# Building an Antibody Against a Strand Surface of Mixed Charge and Grease

Some protein surfaces are plainly oily and others plainly charged. The one treated here is both at once. On the DUF4312 family protein from Lacrimispora, the antibody faces neighboring strands where methionine, leucine and valine sit among glutamates and arginines, with a glycine-containing loop at one edge. A binder must cover the greasy side chains without stranding the charged ones, and opposite charges often lie only a few residues apart. The worked example below follows an antibody Fv, a heavy and a light variable domain, through successive variants, each built on the best design so far.

Structures and binding effects alike are computed, not measured; they are plausible, but remain predictions.

Target sequence: MTKPITEEMEMTLQIEGRGQTKEQALNAAFSNLKNEVGGTPLRIEPLDAEVLEADEIQYTERFLFLFFRRTRFEYFLRLRVRVRVVCIKMESIPFKRKTNKSIFR

Starting antibody, heavy and light chains: VH: EVQLVESGAEVKKPGASVKVSCKASGYKFTSSVIHWVRQAPGQRLEWMGWIVIFNGNTKYSQKFQDRVTITRDTSASTAYMELSSLRSEDTAIYYCARYPLSRPRSSGEPPIYGLDYWGQGTLVTVSS VL: QSALTQPASVSGSPGQSITISCTGTSSDVGRFIYVSWFQQHPGKAPKLMLYDNSKRPSGVSSRFSGSKSGNTASLTISGLQAEDEADYYCSSEVRTYVYVFGGGTKLTVL

The two are predicted to dock like this:
């Protein structure tokens, strides 16, 4: 009977993103999730999210040699996210040593 | 009862390395992030880096990045911090501290988002 | 990246309330949201007194309370006692598990 070699853990992470829409800022933040976890996770499941910072940044865009201007927005979002991480327990892999090959170069 | 027990005081010469151990007990070691924080005499606490025990992921302070290595041995419930190329200004007390991770669905208690248990500290003295 | 500024010292008499401030720099917009407070007696390791601005771990007296307004967090100790004489540090998690600490405040009980 083999035992599972997976392990689950909850982590709390901070992620952030920017975009020209609120949705783009959110998607950019979550695109960083794997990098924040680190290692080689099999699965990362977001469980909960809390807003740490949410900014709407107003600026004036000018174009056509300053003849035109318009109001634009950039969005910044930073979240504290709880995640469930599934990874492989390397120490639980039952490697068996065998010595029956020669390696030639 | 959660405990973090560090290795004993060390005296080193400039240019040497030191490796401090931090043995955890009273909880599941893989359910933590271990931080290393030092305090020079009369100075503030200074964060050095961390290791996520269950996956081995590390992050180091930019100040120490070139000289510090943080590792763990899950079978011994022990984390290690090694600081190389020691200088006299590295004379300090070196602490390990726990950031607890929740196991899924194990408790009704709210999670703690902080460094809740600390080792007793390891004095490292660098002198010629 | 972030700097946390604390007064070097504060003092109070037994029974009084005192407040220790912790101020983040304006250049760290959005990084100074949740603050932890640590108490450190001479020769001892720091002890977590508050996290997430105002939450107390189990075993910490309700005489210790915290708040945050804008870029300034506050630790308030009511009913001051001789054993409260210690160094107090604020800290903030500025990225996943990355901490910065304030310079510390020495509390003297007169």
């Amino acid at each position: 009977m083999t035992k599972p070699i997976t392990e689950e853990m909850e982590m709390t992470l901070q992620i952030e993103g920017r975009g020209q829409t609120k949705e783009q800022a959110l998607n950019a933040a979550f695109s960083n999730l794997k990098n924040e976890v680190g290692g080689t996770p099999l699965r990362i499941e977001p469980l909960d999210a809390e807003v740490l910072e949410a900014d709407e940044i107003q600026y004036t865009e000018r174009f056509l040699f300053l003849f035109f201007r318009r109001t634009r927005f950039e969005y910044f979002l930073r979240l504290r996210v709880r995640v469930r991480v599934v990874c492989i327990k390397m120490e639980s892999i039952p490697f068996k040593r065998k010595t029956n090959k020669s390696i030639f170069r | 009862e959660v405990q973090l027990v560090e290795s004993g005081a060390e005296v080193k010469k400039p240019g040497a390395s030191v490796k401090v151990s931090c043995k955890a007990s009273g909880y599941k070691f893989t359910s933590s992030v271990i931080h290393w924080v030092r305090q020079a005499p009369g100075q503030r606490l200074e964060w050095m880096g961390w290791i996520v025990i269950f996956n081995g992921n590390t992050k180091y302070s930019q100040k120490f990045q070139d000289r510090v290595t943080i590792t763990r041995d899950t079978s011994a419930s022990t984390a290690y911090m090694e600081l190389s190329s020691l200088r006299s200004e590295d004379t300090a007390i070196y602490y390990c501290a726990r950031y607890p991770l929740s196991r899924p669905r194990s408790s009704g208690e709210p999670p703690i988002y902080g460094l809740d248990y600390w080792g007793q500290g390891t004095l490292v003295t660098v002198s010629s | 990246q972030s700097a946390l500024t604390q007064p070097a010292s504060v003092s109070g008499s037994p029974g009084q309330s005192i407040t220790i401030s912790c101020t983040g720099t304006s250049s760290d917009v959005g990084r100074f949201i949740y603050v932890s407070w640590f108490q450190q007696h001479p020769g001892k390791a720091p002890k977590l007194m508050l996290y997430d601005n105002s939450k107390r771990p189990s075993g910490v007296s309700s005489r210790f309370s915290g708040s945050k307004s804008g870029n300034t967090a506050s630790l308030t100790i009511s009913g001051l006692q001789a054993e409260d004489e210690a160094d107090y540090y604020c800290s903030s998690e500025v990225r996943t598990y990355v901490y910065v600490f304030g310079g510390g405040t020495k509390l003297t009980v007169l």

Residues are numbered sequentially along each chain, not by an antibody numbering scheme.

## Heavy S31M

The mutation S31M, in the first heavy-chain loop (CDR-H1), is predicted to leave binding about unchanged, so the starting design remained the best. Heavy S31 rested against target M9, and heavy M31 did the same. Nearby, heavy K28 gained a salt bridge with target E7 and heavy N55 reached target G38 and G39, while heavy S102 lost its contact with the side of target E10. A larger, oilier side chain suits a methionine neighbor in principle, but here the gains and losses probably cancelled.

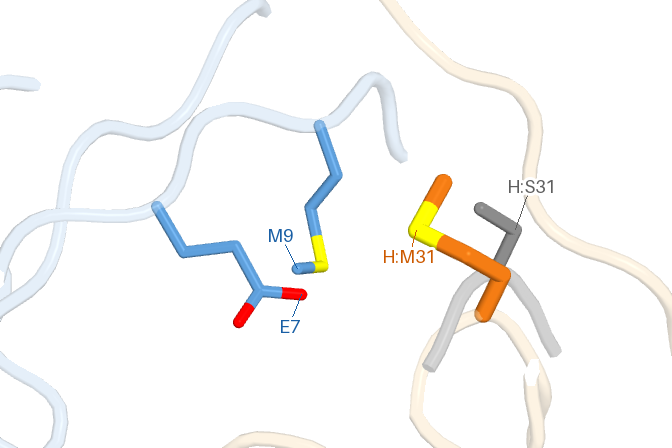
Heavy S31M at target E7 and M9, with the old side chain in gray, the new one in orange and the target's residues in blue. In every panel, a dashed line is a polar contact in that particular model; some don't hold up in repeat predictions, and the text doesn't count them.

## Heavy L101F

In the third heavy-chain loop (CDR-H3), L101F is predicted to weaken binding severely, and the starting design was kept. Heavy L101 had lain against target M9, one oily side chain on another. For F101 the model gave no placement reliable enough to compare contacts. Phenylalanine is also hydrophobic, so lost oiliness is an unlikely cause; its bulkier, rigid ring may simply fit poorly.

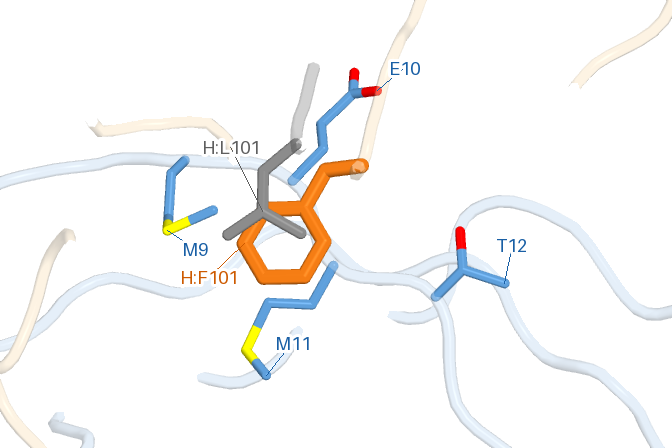
Heavy L101F beside target M9, E10, M11 and T12.

## Heavy N55R and light Y97E

This variant joined N55R in the second heavy-chain loop (CDR-H2) to Y97E in the third light-chain loop (CDR-L3). It is predicted to weaken binding severely, and the starting design still stood. Heavy N55 had used its side chain to hydrogen-bond the backbone of target V37. Light Y97 had covered target M11 and hydrogen-bonded the backbone of target T12. Neither replacement was placed with confidence. Glutamate offers no aromatic ring to cover a methionine, which may have hurt, but the pair was tested together and the blame cannot be divided.

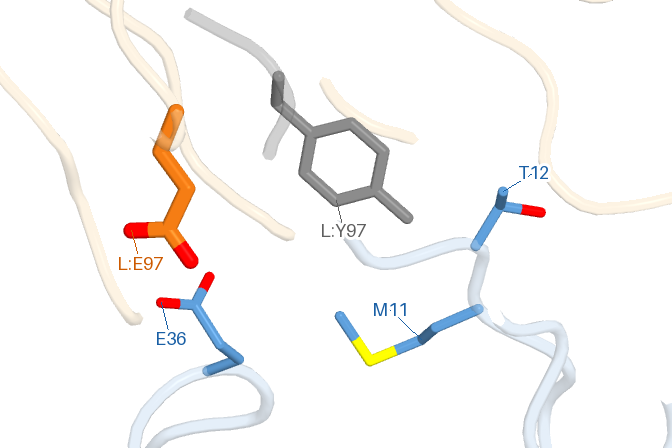
Light Y97E, laid onto the earlier design's pose, near target M11, T12 and E36.

## Heavy T30K/N57H

Two heavy-chain mutations, T30K in CDR-H1 and N57H in CDR-H2, are together predicted to strengthen binding, and this variant became the best design so far. Heavy T30 had only grazed target E7 and M9; K30 formed salt bridges with target E7 and E91. Heavy N57 had hovered near target V37, G38 and G39, while H57 settled against G38. A positive charge between two acids is a likely source of the gain, though this variant alone cannot separate the two mutations.

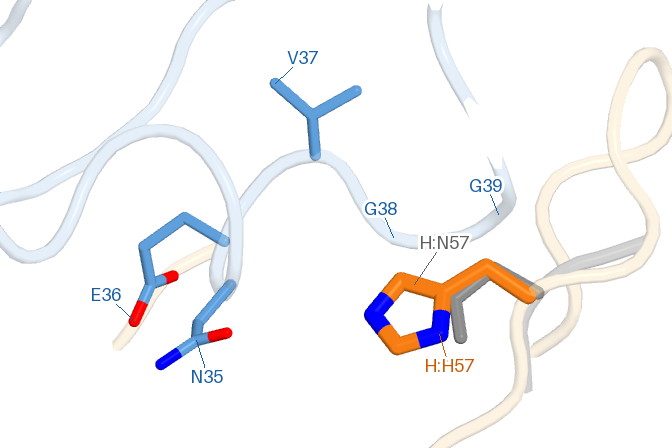
Heavy N57H at the target loop, with N35, E36, V37, G38 and G39.

## Heavy R105N/Y113W

Both mutations, R105N and Y113W, lie in CDR-H3, and the pair is predicted to weaken binding. The T30K/N57H design stayed the best. Position 105 had no steady contact with the target before or after. Heavy Y113 had lain against target T12 and R80, whereas W113 kept only T12. Losing cover over R80 may explain the drop, though a contribution from R105N cannot be excluded.

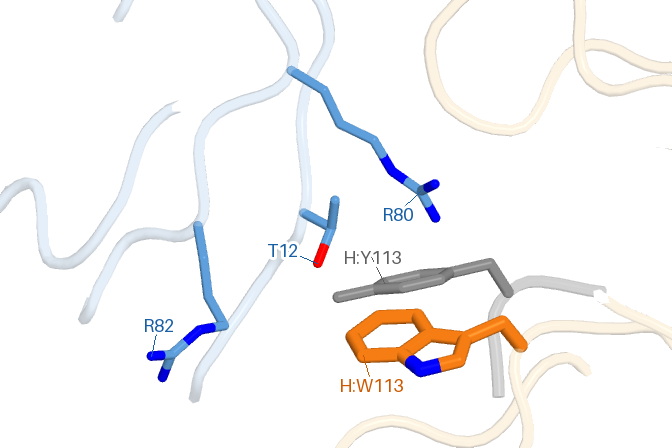
Heavy Y113W near target T12, R80 and R82.

## Heavy L101V and light Y34F

L101V in CDR-H3 was combined with Y34F in the first light-chain loop (CDR-L1). The variant is predicted to weaken binding severely, so the best design so far did not change. Heavy L101 had rested against target M9. Light Y34 had hydrogen-bonded target E50 and also lain against E50, L52 and R80. The new side chains could not be placed reliably. Phenylalanine lacks tyrosine's hydroxyl and so cannot make that hydrogen bond, while valine is shorter than leucine; either change, or both, could be responsible.

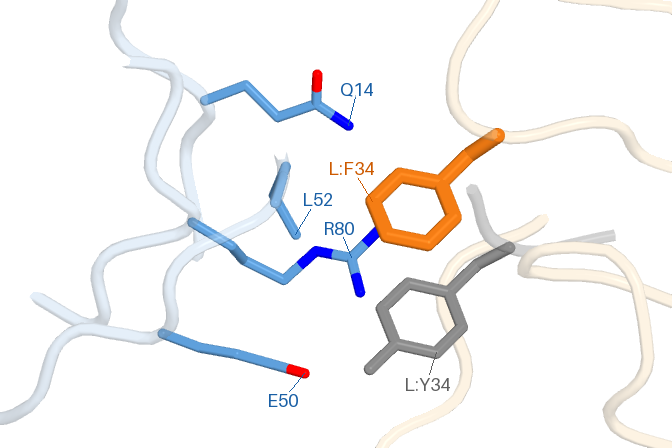
Light Y34F among target Q14, E50, L52 and R80.

## Heavy H57N/R105G

H57N restored the original asparagine in CDR-H2, and R105G altered CDR-H3. Together they are predicted to leave binding about unchanged, and the T30K/N57H design was retained. Heavy N57 rested against target G38 just as H57 had, and position 105 again made no steady contact. Heavy K28 picked up a contact with target M9. The result suggests that histidine at 57 matters little, unless R105G hid a small loss.

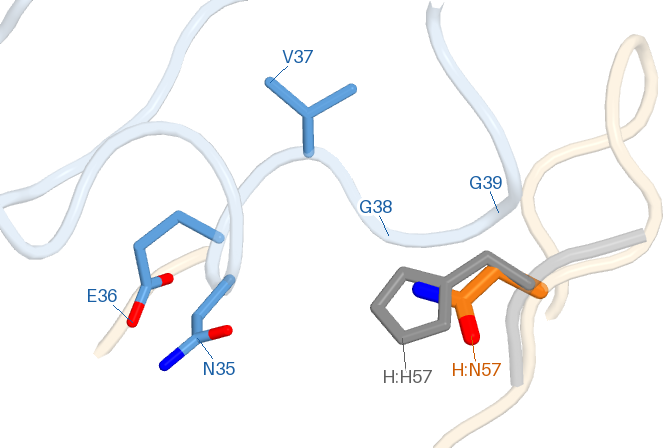
Heavy H57N at target N35, E36, V37, G38 and G39.

## Heavy L101W/R103M

Two more CDR-H3 mutations, L101W and R103M, are together predicted to weaken binding severely, and the best design so far was unchanged. Heavy L101 had lain against target M9, while R103 had no steady partner in this design. Neither new side chain received a trustworthy position. Tryptophan is much larger than leucine, so crowding is a reasonable inference, but R103M might also have contributed.

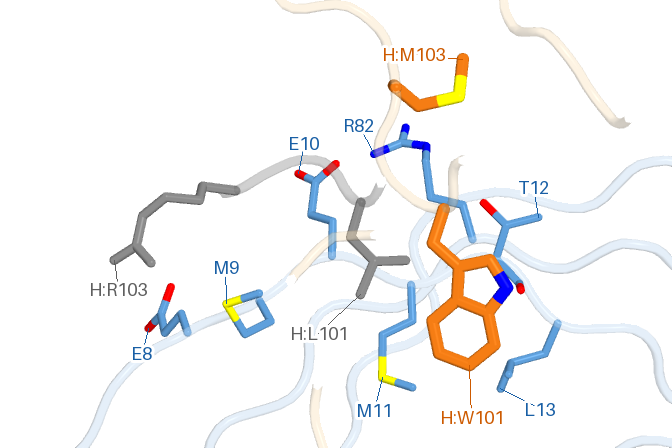
Heavy L101W/R103M near target E8, M9, E10, M11, T12, L13 and R82.

## Heavy K30R

Replacing the CDR-H1 lysine with arginine, K30R, is predicted to strengthen binding, and the variant became the best design so far. Both residues made salt bridges with target E7 and E91; R30 also lay along target K89. Since this mutation was made alone, the gain belongs to it. Arginine keeps the positive charge but spreads it over a larger, flat group, which may let it serve the two acids while covering more of the surface.

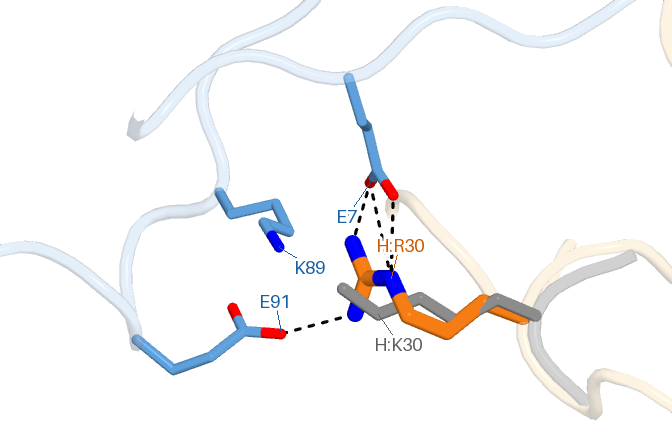
Heavy K30R with target E7, K89 and E91.

## Heavy L101F and light Y97F

L101F returned in CDR-H3, now joined by Y97F in CDR-L3. The pair is predicted to weaken binding severely, leaving the K30R design as the best. Heavy L101 had touched target M9 and M11; F101 kept only M11. Light Y97 gave up its contact with M11 and its hydrogen bond to the backbone of T12, and F97 lay against target L13 and E36 instead. Elsewhere, heavy R30 lost its contact with target K89, and the backbone hydrogen bond from light E93 to target Q14 was replaced by a different one. Phenylalanine cannot replace the hydrogen bond made by tyrosine's hydroxyl, a probable part of the cost.

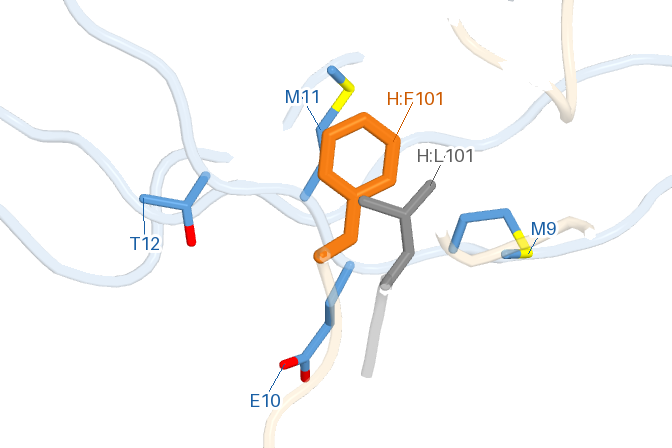
Heavy L101F near target M9, E10, M11 and T12.

## Heavy L101F/R103V

This variant paired L101F with R103V, both in CDR-H3. It is predicted to weaken binding, and the K30R design was kept. Heavy F101 lay against target M9, E10 and M11, one residue more than L101 had covered. Position 103 came only marginally near target E10 in either form. The listed contacts do not explain the loss.

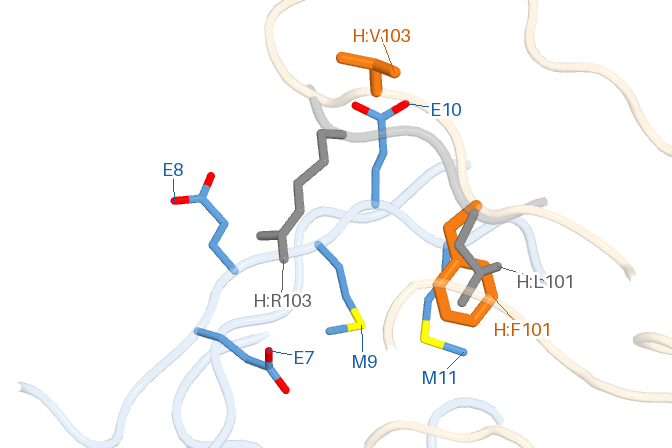
Heavy L101F/R103V near target E7, E8, M9, E10 and M11.

## Light R31I

R31I, in CDR-L1, is predicted to weaken binding, so the K30R design remained the best. Light R31 had made only slight contact with target R78, and I31 made none that was steady. Light R95 gained a salt bridge with target E16, but heavy L101 lost its contact with target M9. Removing a positive charge beside target R78 might have been expected to help; the contacts only partly explain why it did not.

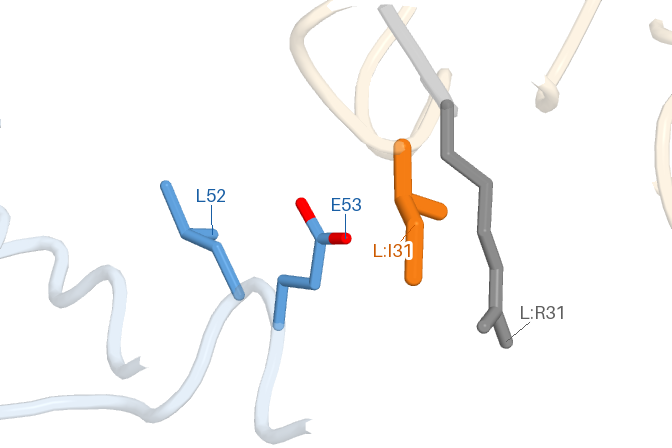
Light R31I near target L52 and E53.

## Heavy F54Y/L101I

F54Y in CDR-H2 and L101I in CDR-H3 are together predicted to weaken binding severely, and the best design so far was unchanged. Heavy F54 had sat among target M9, M11, V85 and C87; Y54 lost V85. Heavy I101 touched the same two methionines as L101. Tyrosine's added hydroxyl may sit badly in such oily surroundings, but L101I could also have done harm through shape alone.

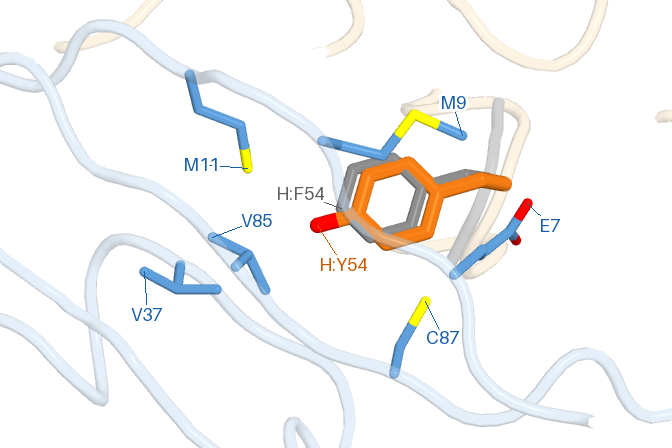
Heavy F54Y among target E7, M9, M11, V37, V85 and C87.

## Heavy S31A/S102R

S31A in CDR-H1 and S102R in CDR-H3 are together predicted to strengthen binding, and the variant became the best design so far. Heavy S31 had only skimmed target M9, and A31 rested firmly against it. Heavy S102 had come only lightly near target E10; R102 lay against it and formed a backbone-to-backbone hydrogen bond. Heavy F54 also gained contact with target E7, and heavy P104 with target E8. An arginine's positive charge should suit a glutamate, but the share due to each mutation is unknown.

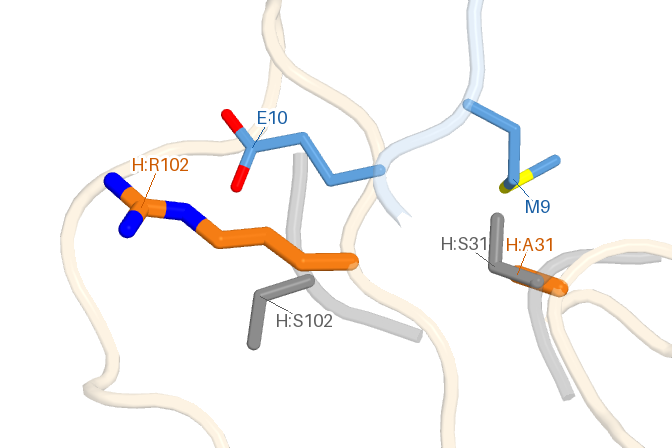
Heavy S31A/S102R at target M9 and E10.

## Heavy V52I

V52I, in CDR-H2, is predicted to leave binding about unchanged, so the S31A/S102R design was retained. Heavy V52 had lain against target M11; I52 made only light contact with M11 and V37, and heavy F54 lost its touch on target E7. The two side chains are similarly oily, differing by one carbon, which fits so small an effect.

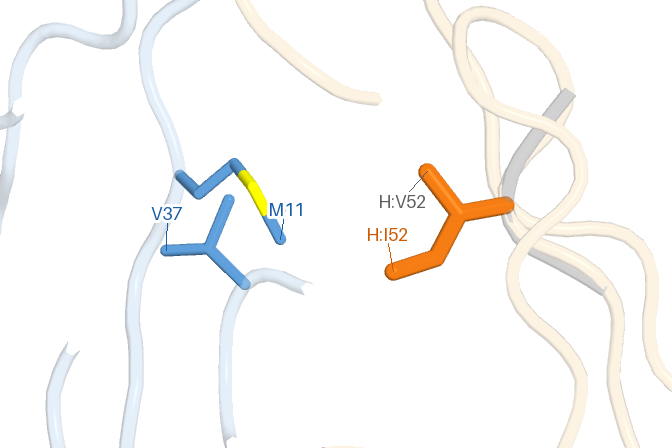
Heavy V52I at target M11 and V37.

## The final design

The best design overall carries heavy T30R/S31A/N57H/S102R relative to the start, with the light chain unaltered. It is predicted to bind far more strongly than the starting design.

Final antibody, heavy and light chains: VH: EVQLVESGAEVKKPGASVKVSCKASGYKFRASVIHWVRQAPGQRLEWMGWIVIFNGHTKYSQKFQDRVTITRDTSASTAYMELSSLRSEDTAIYYCARYPLRRPRSSGEPPIYGLDYWGQGTLVTVSS VL: QSALTQPASVSGSPGQSITISCTGTSSDVGRFIYVSWFQQHPGKAPKLMLYDNSKRPSGVSSRFSGSKSGNTASLTISGLQAEDEADYYCSSEVRTYVYVFGGGTKLTVL

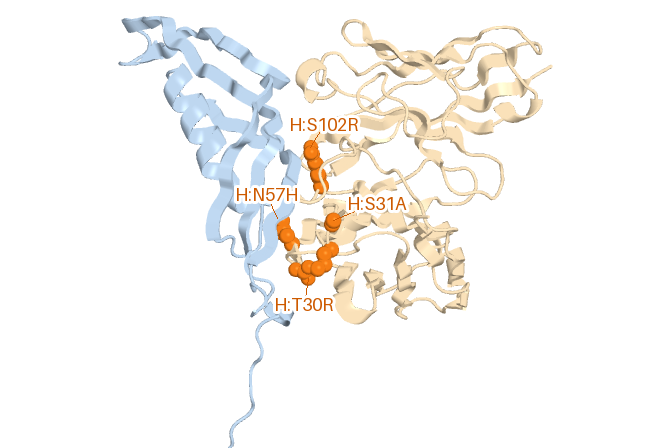
The whole final complex, with the target in pale blue, the binder in pale orange and the side chains that differ from the start as orange spheres.

## What this target wants from a binder

The clearest lesson concerns heavy position 30. The predictions favor a positive charge there, facing target E7 and E91, and favor arginine over lysine. Heavy R102, beside target E10, may follow the same logic, though it was tested only with S31A.

The methionines, target M9 and M11, call for well-fitted oily cover. Heavy position 101 favors leucine: phenylalanine alone was predicted to be far worse, and every variant with phenylalanine, tryptophan, valine or isoleucine there fell, though those others carried second mutations. Heavy F54 is best left as phenylalanine, with the caution that F54Y was tried only alongside L101I. Heavy position 52 accepts valine or isoleucine, and position 31 tolerates small or oily side chains.

On the light chain, Y34 and Y97 combine a ring with a hydrogen bond, to target E50 and to the backbone of T12 respectively. Their replacements all came in losing pairs, so keeping both tyrosines is prudent rather than proven. Light R31 is worth keeping: its loss alone was predicted to weaken binding, and in the final model it forms a salt bridge with target E16. Light D52, paired with target R80, was never varied.

Heavy Y113 covers target T12 and R80, and tryptophan looks like a poor substitute. Heavy position 57, beside target G38, seems to accept histidine or asparagine. Above all, the predictions advise against trading a fitted side chain for a merely larger or oilier one: on this surface, matched charge and close fit appear to count for more than bulk.